A minibinder against a bacterial gamma carbonic anhydrase family protein

The binder covers a patch of this bacterial gamma carbonic anhydrase family protein where strands meet a helix near the end of the chain. Much of the surface is nonpolar, with a lysine and exposed backbone groups along one side.

Target sequence: MDIIKFREILPKLGKRVFIAKGARIIGNTEIGDDSAVWFNTVIRGDTAKITIGKNTNIQDNSVLHCDPDSPLTIGNNVTIGHNAIVHGCTIEDNVMIGMGAIVMNDAVIRKNSIVAAGSVVLEKTEVPEYSLIAGSPAKIKKELAPATGDVIRNVSKHYVELKDNYIESEDKK

Starting binder: MENPEVARAVREFREIIESPLMRGFDAEDRRRIIQLLKRFKPVLKRLIKKYADDPEDRKALEEMLSYVEDMIIIYSM

Here is the predicted structure of the unmutated complex.
Amino acid sequence: MDIIKFREILPKLGKRVFIAKGARIIGNTEIGDDSAVWFNTVIRGDTAKITIGKNTNIQDNSVLHCDPDSPLTIGNNVTIGHNAIVHGCTIEDNVMIGMGAIVMNDAVIRKNSIVAAGSVVLEKTEVPEYSLIAGSPAKIKKELAPATGDVIRNVSKHYVELKDNYIESEDKK
Amino acid sequence: MENPEVARAVREFREIIESPLMRGFDAEDRRRIIQLLKRFKPVLKRLIKKYADDPEDRKALEEMLSYVEDMIIIYSM
């Protein structure tokens, strides 16, 4: 079963949320409307609350977890790439987390920013709006063009449309 | 006088951002747009260096380069 109760707390899912085969959603976890959790991803809300906004996609084989004093908050229109580890941090709206990235406790990734693929964002790192952060350990590399926020949102919109196609295919069986 | 090389770069940039490839996120479209952007990037860098003493042209070229760099990152993820 993809939705798992922990200590009497069952995850809360919004409307039209897609949970792919092999994904596991546990405990004190909330997921907003039109979001998608892709194949084999684990979201484990068993130490503190995990909150995920609307139109957000968490791609295949990713791990979302947290520590008791470090809840995980992910905003709207966020894309979290394949095989990412997002742990006890704040991800604001319209952020892209590249595939294979690690984001650690109490980091704050402000809106319209990008964490490059494979980066390691250390604890308590603060990333301003419209920033590219990259590397291991990750460092701010450049300020993004203002129009780049629209491209980030288009990626999120693409994934909303994609998960709707998956939902439609399942309903027709 | 309008600089023909910069004008050509502006036209190429517009063709890229208006391309249907920008709306495609399957692997083939992403590969093609990444290659287009990677080919265009060094052209912009050369023009920025060549026209460094023209503030208006330099600013336009730098803005295009910044956006091209952002797009390469996004489509590679």

The binder has 77 residues, so all higher numbers below belong to the target. Its third helix makes most of the initial contacts, while Phe25, in a loop, rests against the target helix. Each step alters the template, meaning the best design so far. All structures and binding effects are computational estimates that await testing by experiment.

1. S66Q/I74V/S76A is predicted to weaken binding. Binder Gln66 trades serine's hydrogen bonds to target Lys142 for one to the Glu143 backbone and a contact with Ala145. The shorter Val74 keeps target Met96 and Val151 but loses Ile114, and Ala76 gives up a faint contact with Met99. Either the polar or the nonpolar losses could be responsible, and the starting design remains the template.

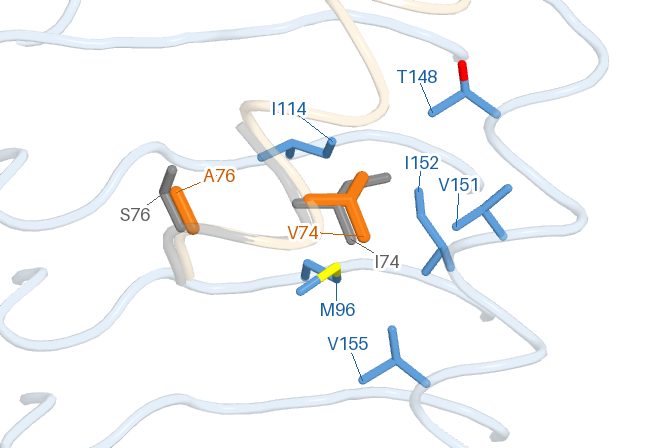
I74V/S76A near target Met96, Ile114 and Val151, with old side chains gray, new ones orange and target residues blue. Only one of the repeated predictions is pictured each time, with dashes for its possible hydrogen bonds; some don't hold up in repeat predictions, and the text doesn't count them.

2. P20G/L21M/Y67L is predicted to strengthen binding greatly. In the binder's first helix, Leu21 has no lasting contact, whereas Met21 lies against target Asp150, Val151 and Asn154, with a backbone hydrogen bond to Asn154. Gly20 grazes the same asparagine. Leu67 retains tyrosine's contacts with target Ala145 and Ala147 and exchanges Val151 for Thr148. Methionine's flexible reach plausibly extends the interface, although the individual effects cannot be separated. This design becomes the template.

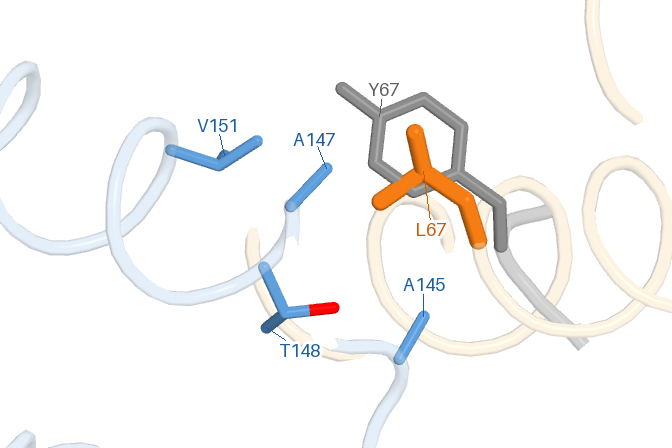
Y67L beside target Ala145, Ala147, Thr148 and Val151.

3. E69R/D70E/I74V is predicted to be severely damaging. In the template, Glu69 and Asp70 both form salt bridges with target Lys142. The variant cannot be placed reliably, so its contacts are unknown, but arginine would bring a positive charge toward that lysine.

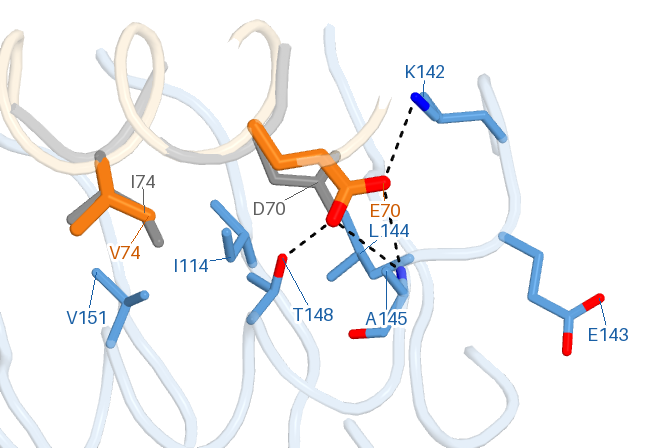
D70E/I74V with target Ile114, Lys142, Thr148 and Val151.

4. I73V/I74F/M77F is predicted to weaken binding sharply. The template's Ile73 touches target Leu132, while Ile74 and the terminal Met77 share Met96 and Ile114. No dependable binding mode emerges for the variant. The substitutions preserve nonpolar character, which suggests that this patch is also sensitive to size and shape.

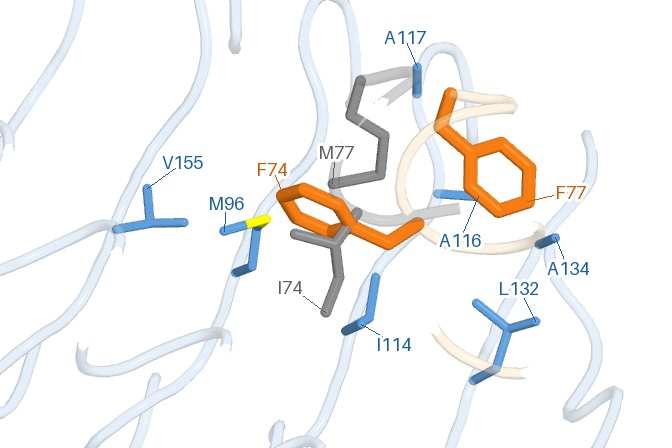
I74F/M77F with target Met96, Ile114, Ala116 and Leu132.

5. With M21L/F25M/L67V, binding is predicted to weaken greatly. Binder Leu21 retains only its packing against target Asn154, Val67 reaches only Ala145, and Ser66 loses its hydrogen bonds to Lys142. Met25 preserves contact with target Val155 and His158 and adds a backbone hydrogen bond to the latter, apparently too little to compensate.

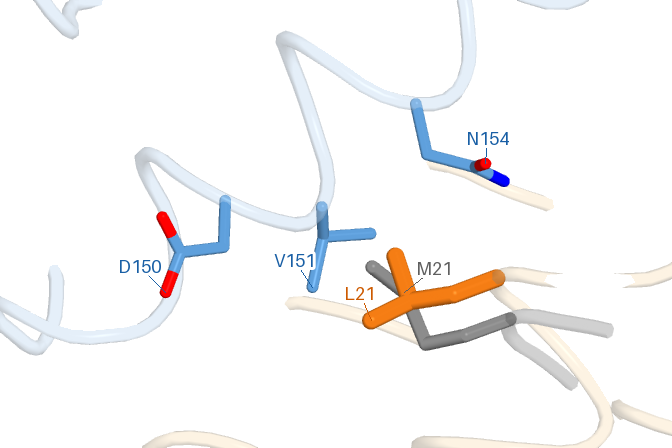
M21L beside target Asp150, Val151 and Asn154.

6. S66E/D70W/M71K is predicted to be highly damaging. Besides pairing with target Lys142, the template's Asp70 hydrogen-bonds to Thr148 and the Ala145 backbone, a network tryptophan is unlikely to reproduce. Lys71 introduces charge where methionine meets target Val151. These explanations are tentative because the variant's placement is uncertain.

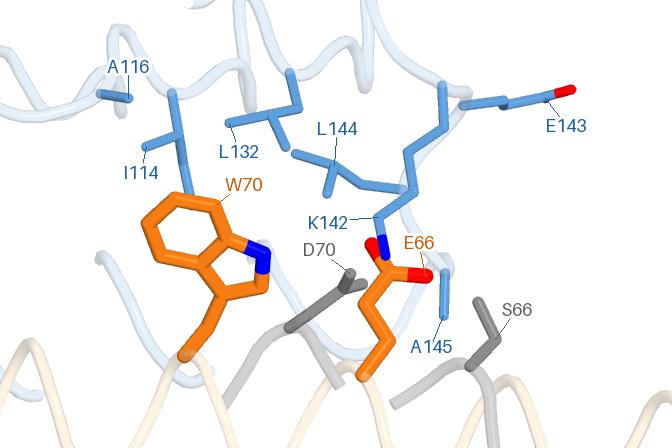
S66E/D70W with target Lys142, Glu143, Leu144 and Ala145.

7. The combination L67F/D70Y/M77H is predicted to weaken binding substantially, and it yields no trustworthy arrangement of the complex. Tyrosine removes the binder carboxylate facing target Lys142, while histidine may be too rigid and polar to replace methionine against Met96, Gly98 and Ile114.

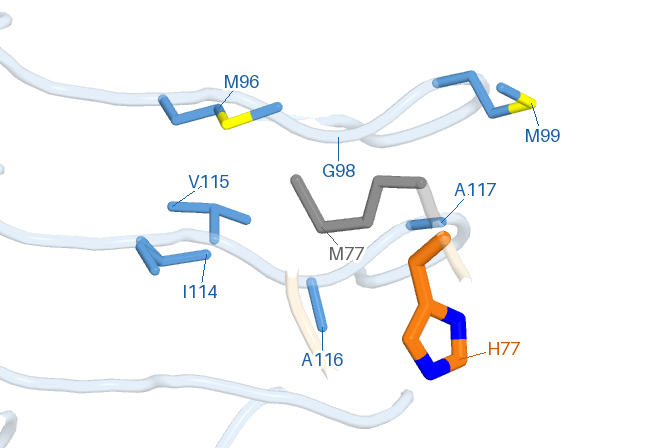
M77H overlaid on the template's pose, near target Met96, Gly98, Ile114 and Ala116.

8. M21F/D70E/I74V is predicted to be very damaging. Binder Glu70 reproduces aspartate's contacts, but Phe21 only skims the target helix and Val74 loses Ile114. Target Lys142 also loses its salt bridge to Glu69 and its backbone hydrogen bond with Ser66, and binder Leu67 leaves Ala145. Although binder Tyr75 gains contact with Val151, the overall fit appears to loosen.

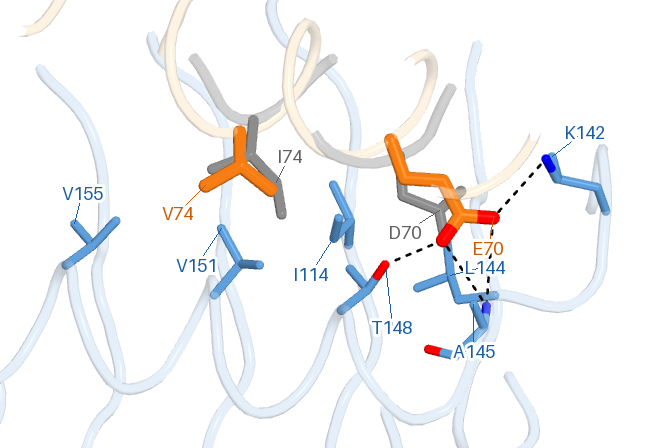
D70E/I74V near target Ile114, Lys142, Ala145 and Thr148.

9. For L67H/E69M/D70R, the prediction is much weaker binding. Both acidic partners of target Lys142 disappear, and a polar ring replaces leucine beside Ala145 and Ala147. Repulsion between binder Arg70 and the lysine is plausible, though the modelled complex is too uncertain to show it.

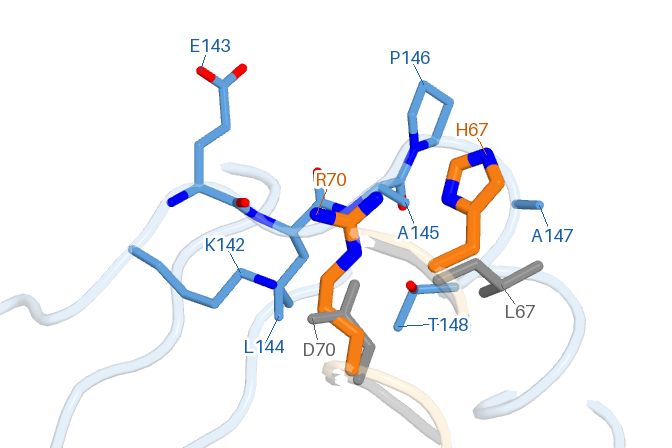
L67H/D70R overlaid on the template's pose, with target Lys142, Ala145, Ala147 and Thr148.

10. M21G/L67A/M71Y is predicted to weaken binding markedly. Binder Gly21 makes no sustained contact, Ala67 merely brushes target Ala145, and Met77 loses Ala116. Tyr71 keeps target Val151 and adds Thr148, but this probably cannot replace the nonpolar surface lost by trimming the other two side chains.

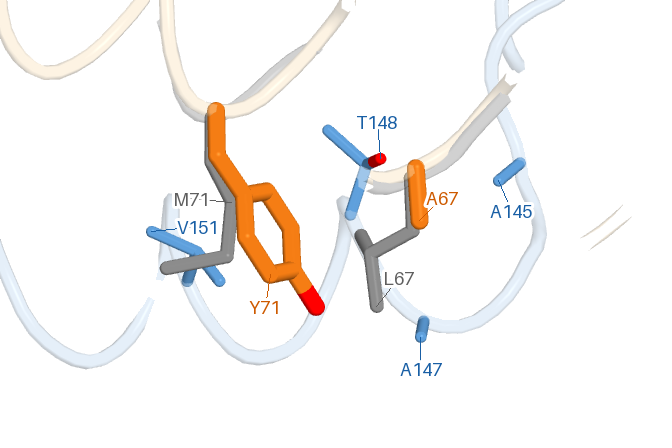
L67A/M71Y beside target Ala145, Ala147, Thr148 and Val151.

11. F25M/D70I/I73L is predicted to be strongly damaging, leaving the binder without a well-defined position. Its Ile70 side chain can supply neither aspartate's salt bridge nor its hydrogen bonds. The milder substitutions, at sites facing target Val155, His158 and Leu132, may also contribute.

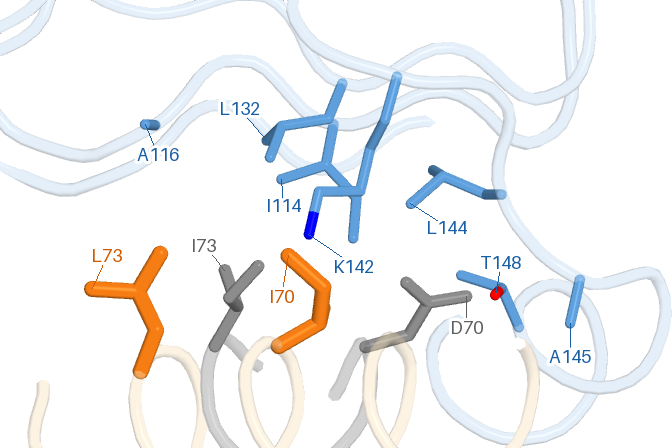
D70I/I73L with target Leu132, Lys142, Leu144 and Thr148.

12. Together, M21Y/G24N/D70Y are predicted to weaken binding severely. Bulky rings replace the methionine on the target helix and the aspartate at Lys142, while asparagine replaces a glycine that lightly touches target His158. Crowding and lost charge pairing are possible causes, but there is no reliable geometry to check them against.

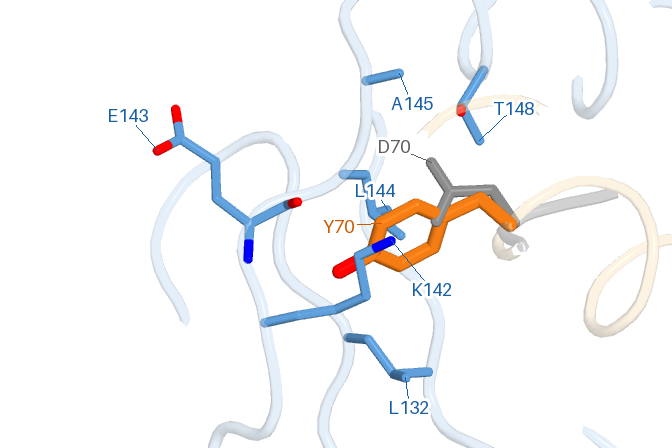
D70Y overlaid on the template's pose, near target Lys142, Leu144, Ala145 and Thr148.

13. I17V/D29A/R32A is predicted to be advantageous. Position 17 lies in the binder's first helix and positions 29 and 32 in its second, and none holds a steady contact with the target before or after. The contacts therefore do not explain the gain, though alanine's preference for helices might help the fold. These substitutions join the template.

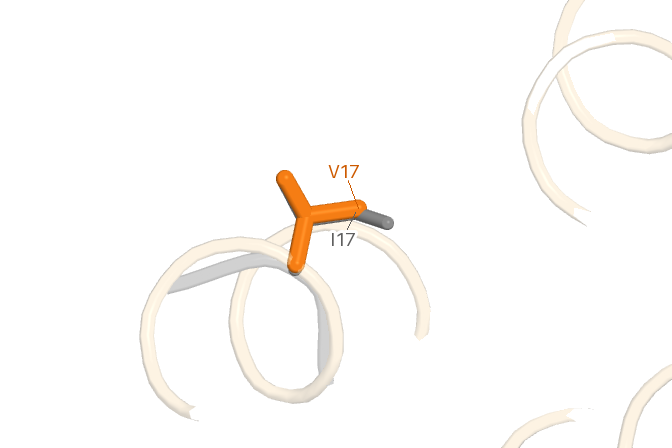
I17V in the binder, with no target residue near enough to be drawn.

14. R23S/E69Q/D70L is predicted to be highly damaging to the new template. Binder Arg23, in a loop, has a backbone hydrogen bond with target His158, whose fate is unknown because the variant finds no convincing orientation. Neutralizing both acids beside target Lys142 seems the likelier cost.

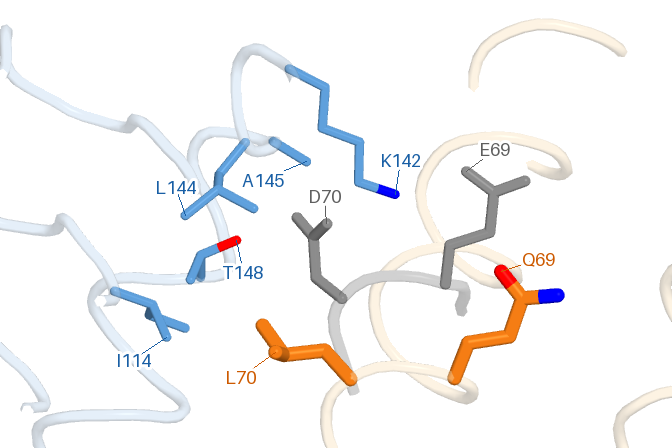
E69Q/D70L with target Lys142, Leu144, Ala145 and Thr148.

15. With F25M/D70Y/M77N, binding is predicted to weaken drastically. The new contacts cannot be assigned with confidence. The binder loses the Asp70 carboxylate, and the short, polar Asn77 probably covers target Met96 and Ile114 less well than methionine does.

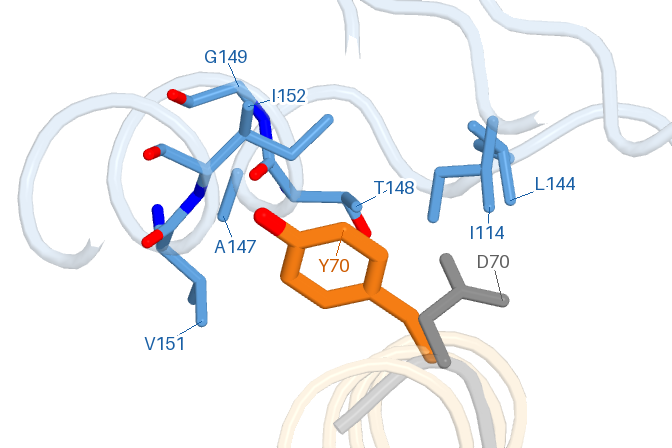
D70Y overlaid on the template's pose, with target Leu144, Ala147, Thr148 and Val151.

16. M21I/F25Y/L67Q is predicted to be very damaging. Binder Tyr25 adds target Tyr159 to its existing partners, Val155 and His158. However, Ile21 only grazes Asn154, and Gln67 keeps Ala145 while losing Ala147 and Thr148. The losses along the target helix seem to outweigh the added aromatic contact.

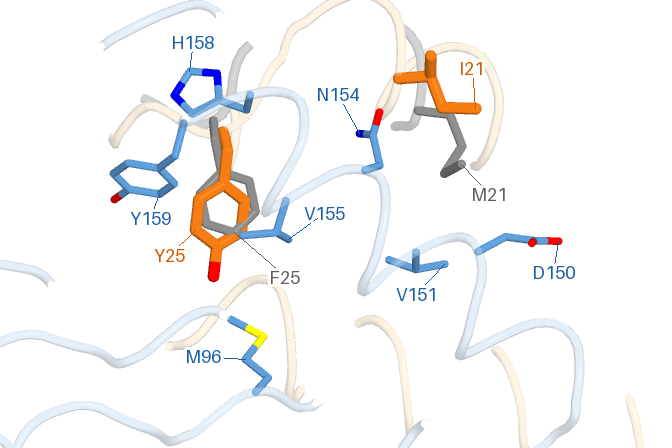
M21I/F25Y near target Asn154, Val155, His158 and Tyr159.

The best design is the template from step 13, which carries I17V/P20G/L21M/D29A/R32A/Y67L and is predicted to bind far more strongly than the starting binder.

Final binder: MENPEVARAVREFREIVESGMMRGFDAEARRAIIQLLKRFKPVLKRLIKKYADDPEDRKALEEMLSLVEDMIIIYSM

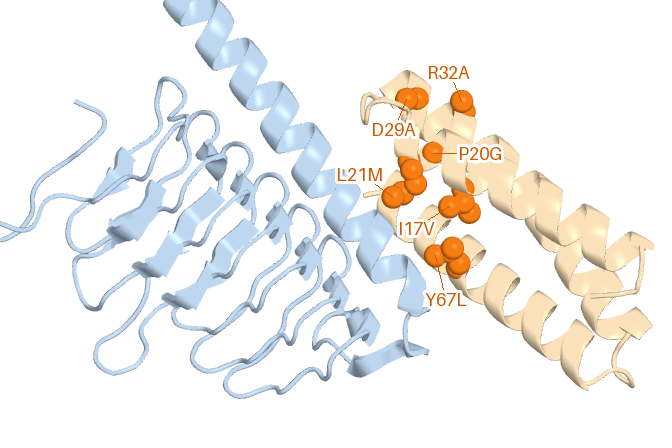
The whole final complex, with the target pale blue, the binder pale orange and side chains that differ from the start shown as orange spheres.

For this target, the predictions favor a polar anchor flanked by closely fitted nonpolar side chains. Binder Asp70 links target Lys142, Thr148 and the Ala145 backbone, while the acidic Glu69 and small, polar Ser66 also engage the lysine. Along the target helix and its adjoining loop, the favored binder residues are a flexible Met21, an aromatic Phe25 and the nonpolar Leu67 and Met71. Binder Ile73, Ile74 and Met77 cover the strand patch of Met96, Ile114 and Leu132.

The predictions disfavor combinations that remove or reverse the acidic charges, replace Met21 or Leu67, shorten Ile74, or put rings or polar groups at position 77. An extra contact does not rescue the variants that lose established ones. Because every substitution is tested alongside others, these preferences remain inferences about individual positions.